Interviewer: Which surface of the target does the binder cover?

Designer: The binder, a nanobody, lies across the beta strands of Vibrio RaiA, a ribosome-associated translation inhibitor, and reaches a neighbouring helix rich in positive charge. All structures and binding effects here are computed, not measured.

Interviewer: The target sequence is: MKVNMTGKNIELTSAIRAHIESKFKKLEKWQVDIISCQATISEEPNKQKKIEAVISVPKGQLIASASQEDLYAAINEVEQKLERQLNKLRHKPSARRAEKPELEPVE

The starting nanobody is: EVQLVESGGGLVQPGGSLRLSCAASGFSISSHVMAWFRQAPGKEREFVAESYRHFQPRYGASVVGRFTMSRDDSKNTVYLQMNSLRAEDTAVYYCAAREVDDDDKRYPYWGQGTLVTVSS

The predicted pose of the binder on its target:
């Protein structure tokens, strides 16, 4: 999965980029069509590393953020939050089907 | 106590412009997804726009290209710039807020609404 990454006050090394891509690859197991994935990684003044992510899917956007002293811990937390949101999308009846005709327009 | 207060509604001619404001209190909008919805008489509430921090806002298909959502975190306020207004934009406009990480993407916080009437 390609993640569009932006760093603010932090260098996004190739190791950091690879880790984010590897962790976020787990989101593909939910079989939801991911249109795009954007992440902003920043260093905050109190030794905190923050990651904010927005994932676009056909039904809207999934948004998660986390701050930790350890950037890799923050990445893991955001990935887990996004998995939880994807899991809830999959359990909705309309999300479970590839096609469902609109039978009852809501006025 | 969380509170959202909309303002800026009024009567405008077709093709005109209005700017709505939503002042938030009881929380920081920098930590929330902020949104605009609208409800025309006899119709269901319709999604208009949503915004989170510096990411590009998302718009409903009926308003994309005409409406622009923005935020000013220092004033804890969001805005909706409405251009090229049409009669079908007549509605009560609501500001809404939800936390990030929300599993259901439901908006627990709503303002009272501000009426926009587009009429010649």

Numbering runs sequentially along each chain, without an antibody scheme, and each trial modifies the template, the best design so far. How does Lys105Arg, in CDR3, compare with the start?

Designer: It is predicted to outperform it, and becomes the template. The lysine hydrogen-bonds to the backbone of target Gln61, whereas arginine rests against target Leu62 and Gln85. That packing apparently outweighs the like charge of nearby target Arg97 and a lost backbone hydrogen bond between binder Asp101 and target Ile63.

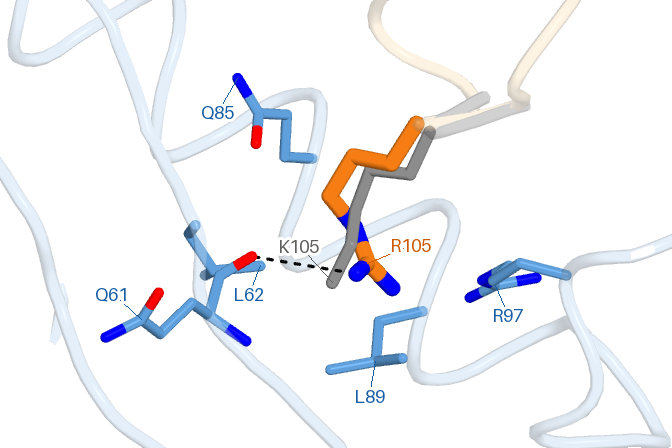
Lys105Arg, with the old binder overlaid on the new pose, shows the old side chain in gray, the new in orange, and target Gln61, Leu62, Gln85 and Arg97 in blue. These views use one predicted model apiece and draw its polar contacts as dashes; the text goes by what most predictions agree on, which may be fewer bonds.

Interviewer: Evaluate the effect of Asp101Gly, also in CDR3.

Designer: Predicted affinity decreases. The aspartate lies against target Lys81 and forms a salt bridge with it. Glycine can do neither and may loosen the loop, though the variant has no reliable pose to confirm this.

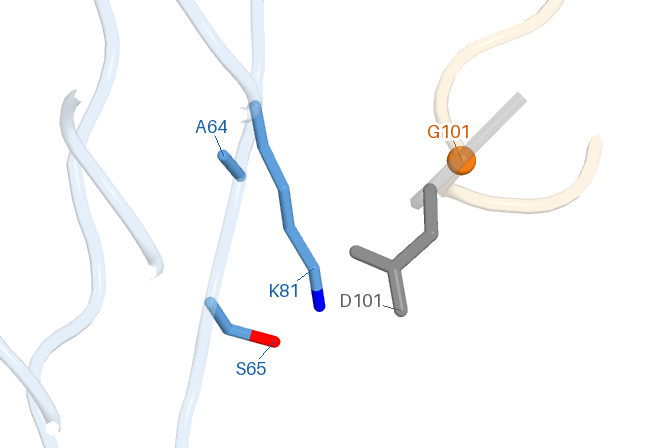
Asp101Gly is shown with target Ala64, Ser65 and Lys81.

Interviewer: Is Val100Ser/Asp103Pro, in the same loop, likely to make the binder stickier?

Designer: No, it is predicted to be far less sticky. Binder Val100 covers target Ile63 and Ala64, while binder Asp103 touches target Lys88 and pairs with target Arg84. The variant cannot be placed confidently. Lost hydrophobic contact, lost charge or proline's rigidity could each be responsible.

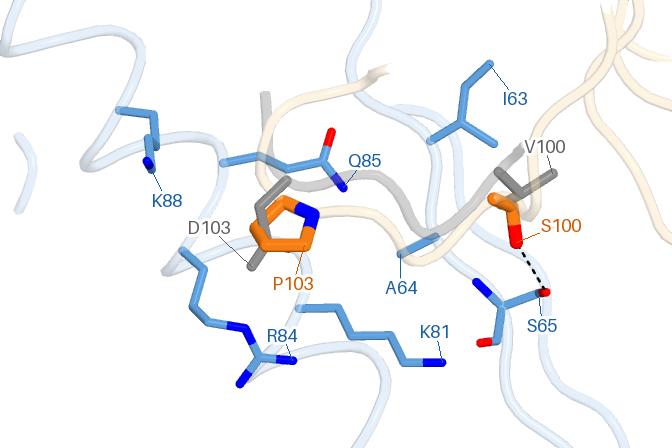
Val100Ser/Asp103Pro is shown with target Ile63, Ala64, Arg84 and Lys88.

Interviewer: What consequence does Asp101Phe have for binding?

Designer: Modelled binding becomes much weaker, with no dependable pose. Phenylalanine gives up the salt bridge to target Lys81, and its large nonpolar ring probably fits poorly where a short polar group sits in the template.

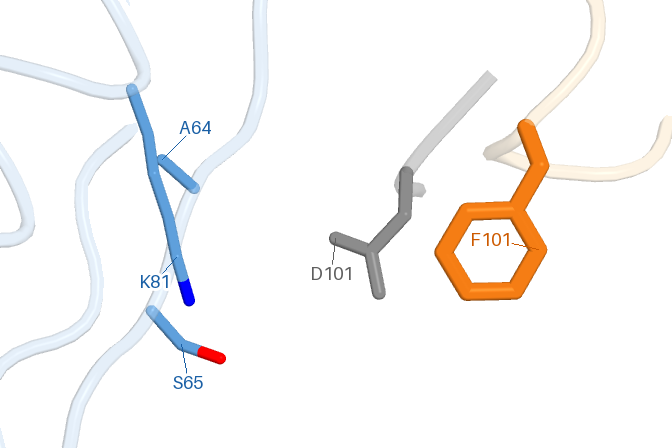
Asp101Phe appears beside target Ala64, Ser65 and Lys81.

Interviewer: How does Arg105Gly compare with the template?

Designer: It falls short in the predictions. The packing against target Leu62 and Gln85 disappears, and glycine only grazes target Arg97. The binder shifts, restoring its Asp101 backbone bond to target Ile63, but its Asp104 loses a salt bridge to target Lys88 and its Arg58 nears the like-charged Arg97. The long side chain seems to steady CDR3.

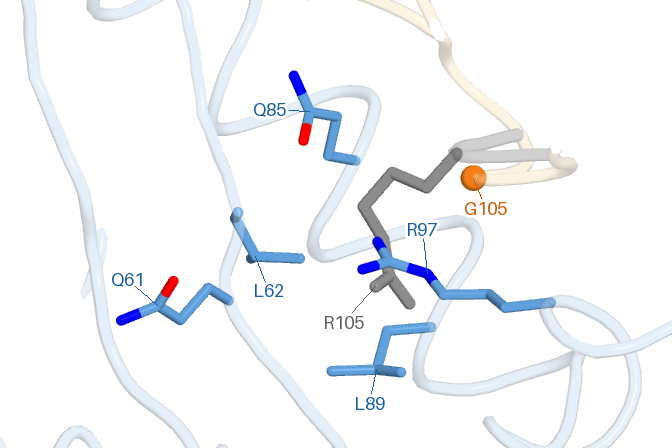
Arg105Gly appears with target Leu62, Gln85 and Arg97.

Interviewer: Evaluate the effect of Tyr52Leu, in CDR2.

Designer: Computed affinity decreases sharply. The tyrosine hydrogen-bonds to target Glu52 and leans on target Ile63. Leucine yields no trustworthy pose, suggesting that a hydrophobic side chain cannot stand in for the ring and hydroxyl.

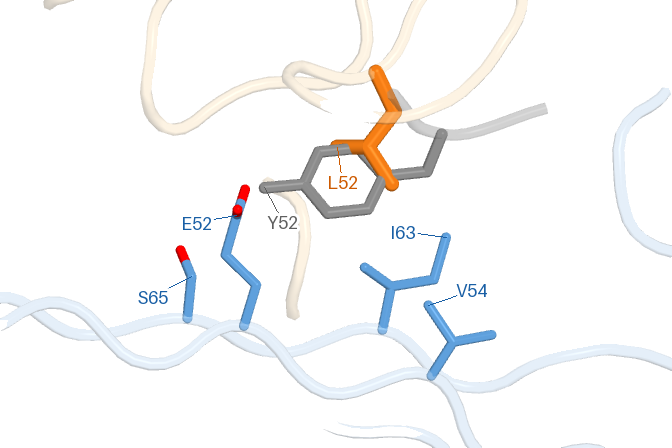
Tyr52Leu is drawn with target Glu52, Val54 and Ile63.

Interviewer: Is Phe55Trp, further along CDR2, likely to make the binder stickier?

Designer: No, it is expected to be far less sticky. Phenylalanine nestles against target Gln38, Glu52 and Val54 on the strands. Tryptophan may be too bulky for that spot, although its placement is too uncertain to show a clash.

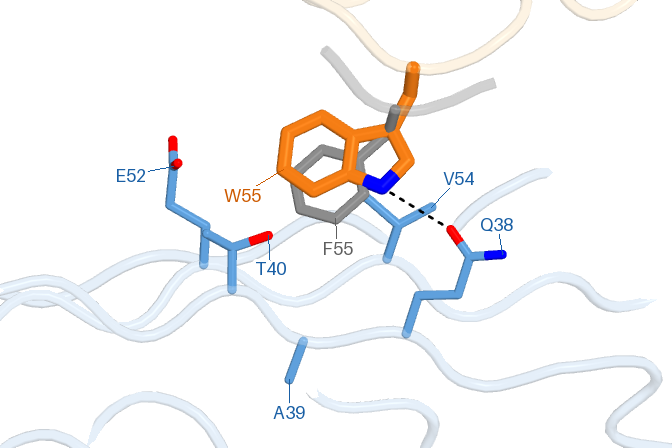
Phe55Trp is drawn with target Gln38, Glu52 and Val54.

Interviewer: What does Asp101Asn do to binding?

Designer: Predicted binding becomes stronger, so Asn101 joins Arg105 in the template. Asparagine loses the salt bridge to target Lys81 but still touches it, and adds a hydrogen bond to the backbone of target Ser65. Given the glycine and phenylalanine results, I infer that a compact polar side chain matters more here than charge. An amide can also donate hydrogen bonds, which a carboxylate cannot.

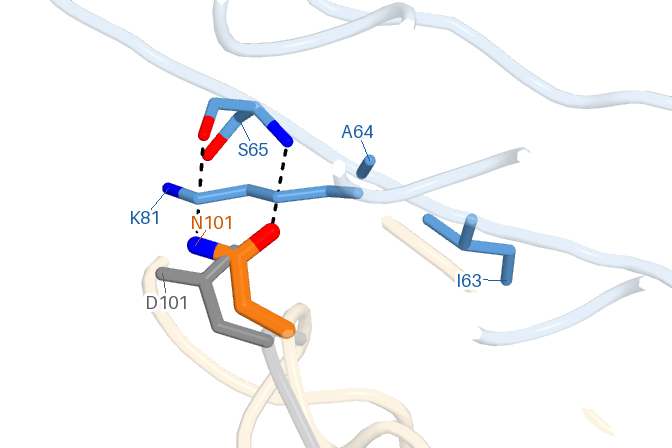
Asp101Asn is shown with target Ile63, Ser65 and Lys81.

Interviewer: How does Val100Thr compare with this template?

Designer: Its predicted affinity falls short. Threonine keeps valine's contact with target Ile63 and hydrogen-bonds to target Ser65, but leaves target Ala64. Binder Asn101 picks up Ala64 and a backbone bond to Ile63, while binder Asp104 loses its packing against target Lys88. These mixed changes do not clearly explain the result, though burying a hydroxyl may be costly.

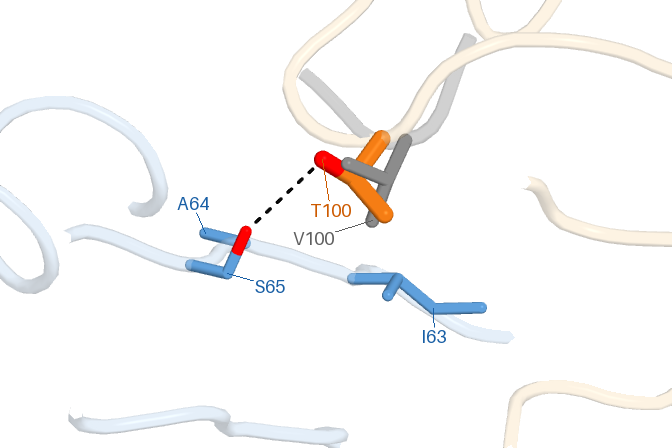
Val100Thr appears beside target Ile63, Ala64 and Ser65.

Interviewer: Evaluate the effect of Arg53Asn/Arg58Ile, both in CDR2.

Designer: Modelled affinity increases, and both substitutions enter the template. Binder Arg53 forms a salt bridge with target Glu52 but sits near target Lys50; asparagine hydrogen-bonds to that glutamate without the repulsion. Binder Ile58 meets target Gly60 and Gln61, as the arginine does. The pose shifts, and binder Glu50 gains a hydrogen bond to target Gln61, while binder Asp104 loses a salt bridge to target Lys92 and binder Trp110 leaves target Ala98. Shedding positive charge may help, but neither substitution can be credited alone.

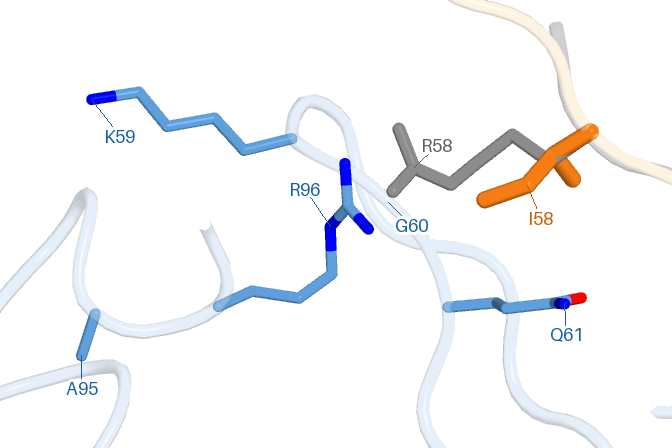
Arg58Ile is shown with target Lys59, Gly60, Gln61 and Arg96.

Interviewer: Is Phe55Ile/Asn101His likely to make the binder stickier?

Designer: No, far less sticky by prediction, and without a reliable pose. It removes both the ring lying on target Gln38, Glu52 and Val54 and the asparagine that meets target Ser65 and Lys81. Either change in shape could account for the drop.

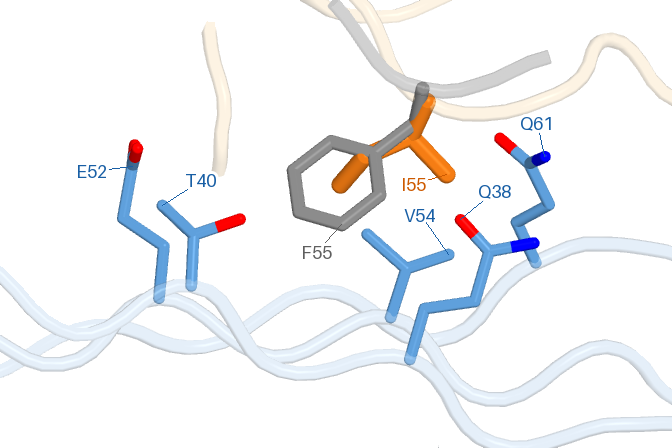
Phe55Ile appears with target Gln38, Glu52 and Val54.

Interviewer: What consequence does Phe55Asn have?

Designer: Computed binding becomes much weaker, and no convincing pose emerges. A small amide presumably cannot replace the ring's broad contact with target Gln38, Glu52 and Val54. Since tryptophan also fares badly, the site appears to favor phenylalanine's particular size and shape.

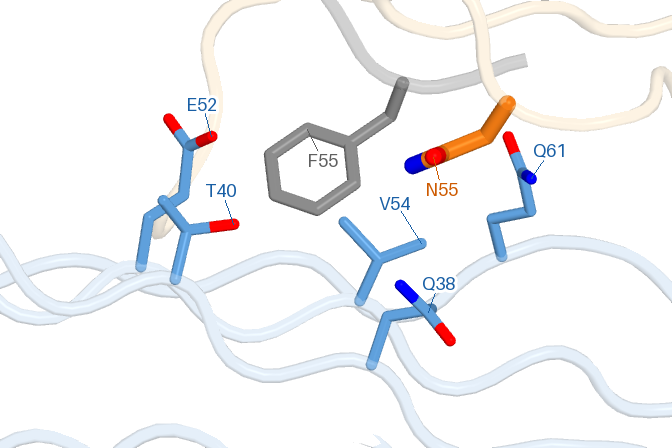
Phe55Asn is drawn with target Gln38, Glu52 and Val54.

Interviewer: How does Ile58Tyr/Arg106Glu, spanning CDR2 and CDR3, compare with the template?

Designer: It is predicted to match it closely, so the template stays. Tyrosine retains the contacts with target Gly60 and Gln61 and also reaches target Arg96. Binder position 106 loses its salt bridge to target Glu99 and finds no steady partner. The effects could cancel, or both could be small.

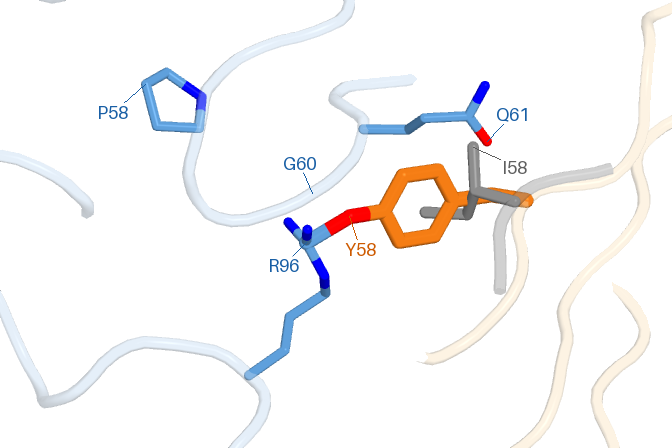
Ile58Tyr is shown with target Gly60, Gln61 and Arg96.

Interviewer: Evaluate Arg106Glu by itself.

Designer: It has no discernible effect on predicted affinity and is not kept. The binder shifts, trading the salt bridge to target Glu99 for one to target Lys92, and its Arg105 is no longer close to target Arg96. Either charge can apparently find a partner here, which also suggests that Ile58Tyr adds little in the pair.

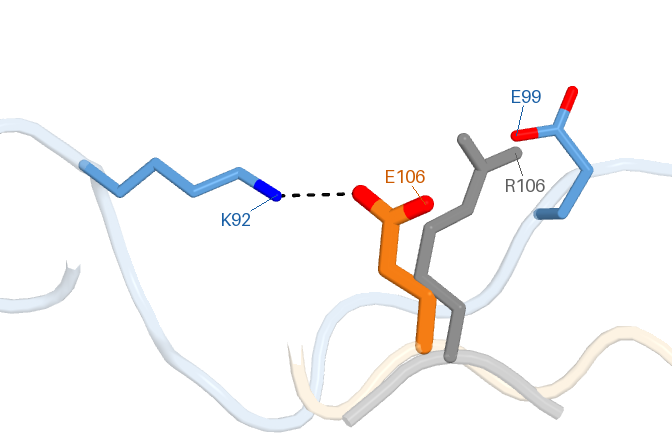
Arg106Glu appears with target Lys92 and Glu99.

Interviewer: Is Tyr107Asp, in CDR3, likely to make the binder stickier?

Designer: No, it is expected to be much less sticky, and its placement is uncertain. The tyrosine only brushes target Pro101, so direct contacts do not explain the loss. Its ring may support the shape of CDR3.

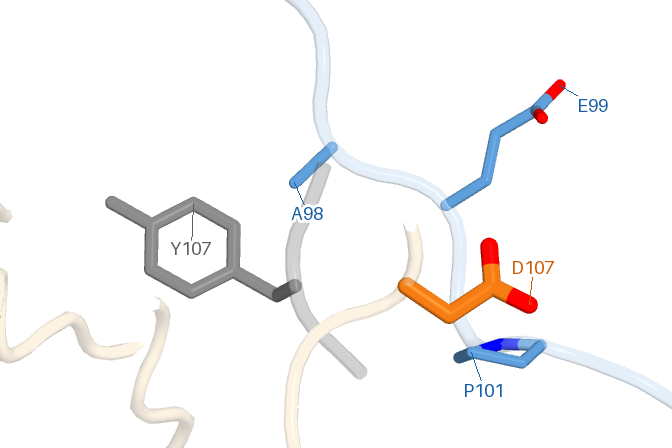
Tyr107Asp, overlaid on the earlier design's pose, is shown with target Ala98, Glu99 and Pro101.

Interviewer: What does Tyr52Val do to binding?

Designer: Predicted binding becomes far weaker, with no dependable pose. The tyrosine lies against target Glu52 and Ile63 and hydrogen-bonds to the glutamate. Valine, like leucine, lacks the reach and the hydroxyl that this probably requires.

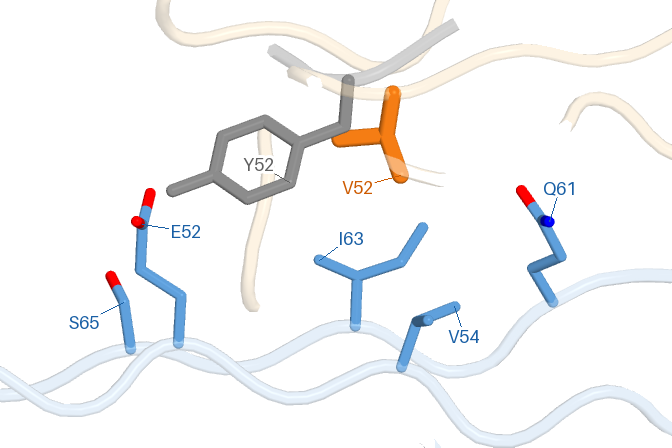
Tyr52Val is drawn with target Glu52, Val54 and Ile63.

Interviewer: Which design comes out best overall?

Designer: The one carrying Arg53Asn/Arg58Ile/Asp101Asn/Lys105Arg. It is predicted to bind far better than the start, with moderate confidence in the modelled interface.

Its sequence is: EVQLVESGGGLVQPGGSLRLSCAASGFSISSHVMAWFRQAPGKEREFVAESYNHFQPIYGASVVGRFTMSRDDSKNTVYLQMNSLRAEDTAVYYCAAREVNDDDRRYPYWGQGTLVTVSS

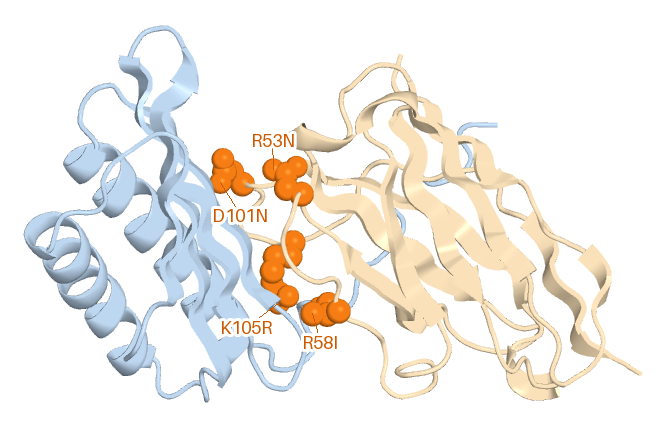
The final complex shows the target in pale blue and the binder in pale orange, with side chains that differ from the start as orange spheres.

Interviewer: What does this target want from a binder?

Designer: On the strands, the predictions favor two specific binder aromatics: Tyr52, bridging target Glu52 and Ile63, and Phe55, over target Gln38, Glu52 and Val54. They also favor nonpolar Val100 against target Ile63 and Ala64, and, as a pair, neutral Asn53 and Ile58 in place of the binder's arginines.

Toward the helix, they favor a compact amide at binder position 101, beside target Ser65 and Lys81, and arginine at 105, reaching target Leu62 and Gln85. Binder Asp103 and Asp104 pair with target Arg84 and Lys88, though neither is tested alone. Binder position 106 accepts either charge.

They argue against swapping the binder's Tyr52 for an aliphatic residue, resizing Phe55, making position 100 polar, and placing glycine at 101 or 105, a bulky ring at 101 or aspartate at 107.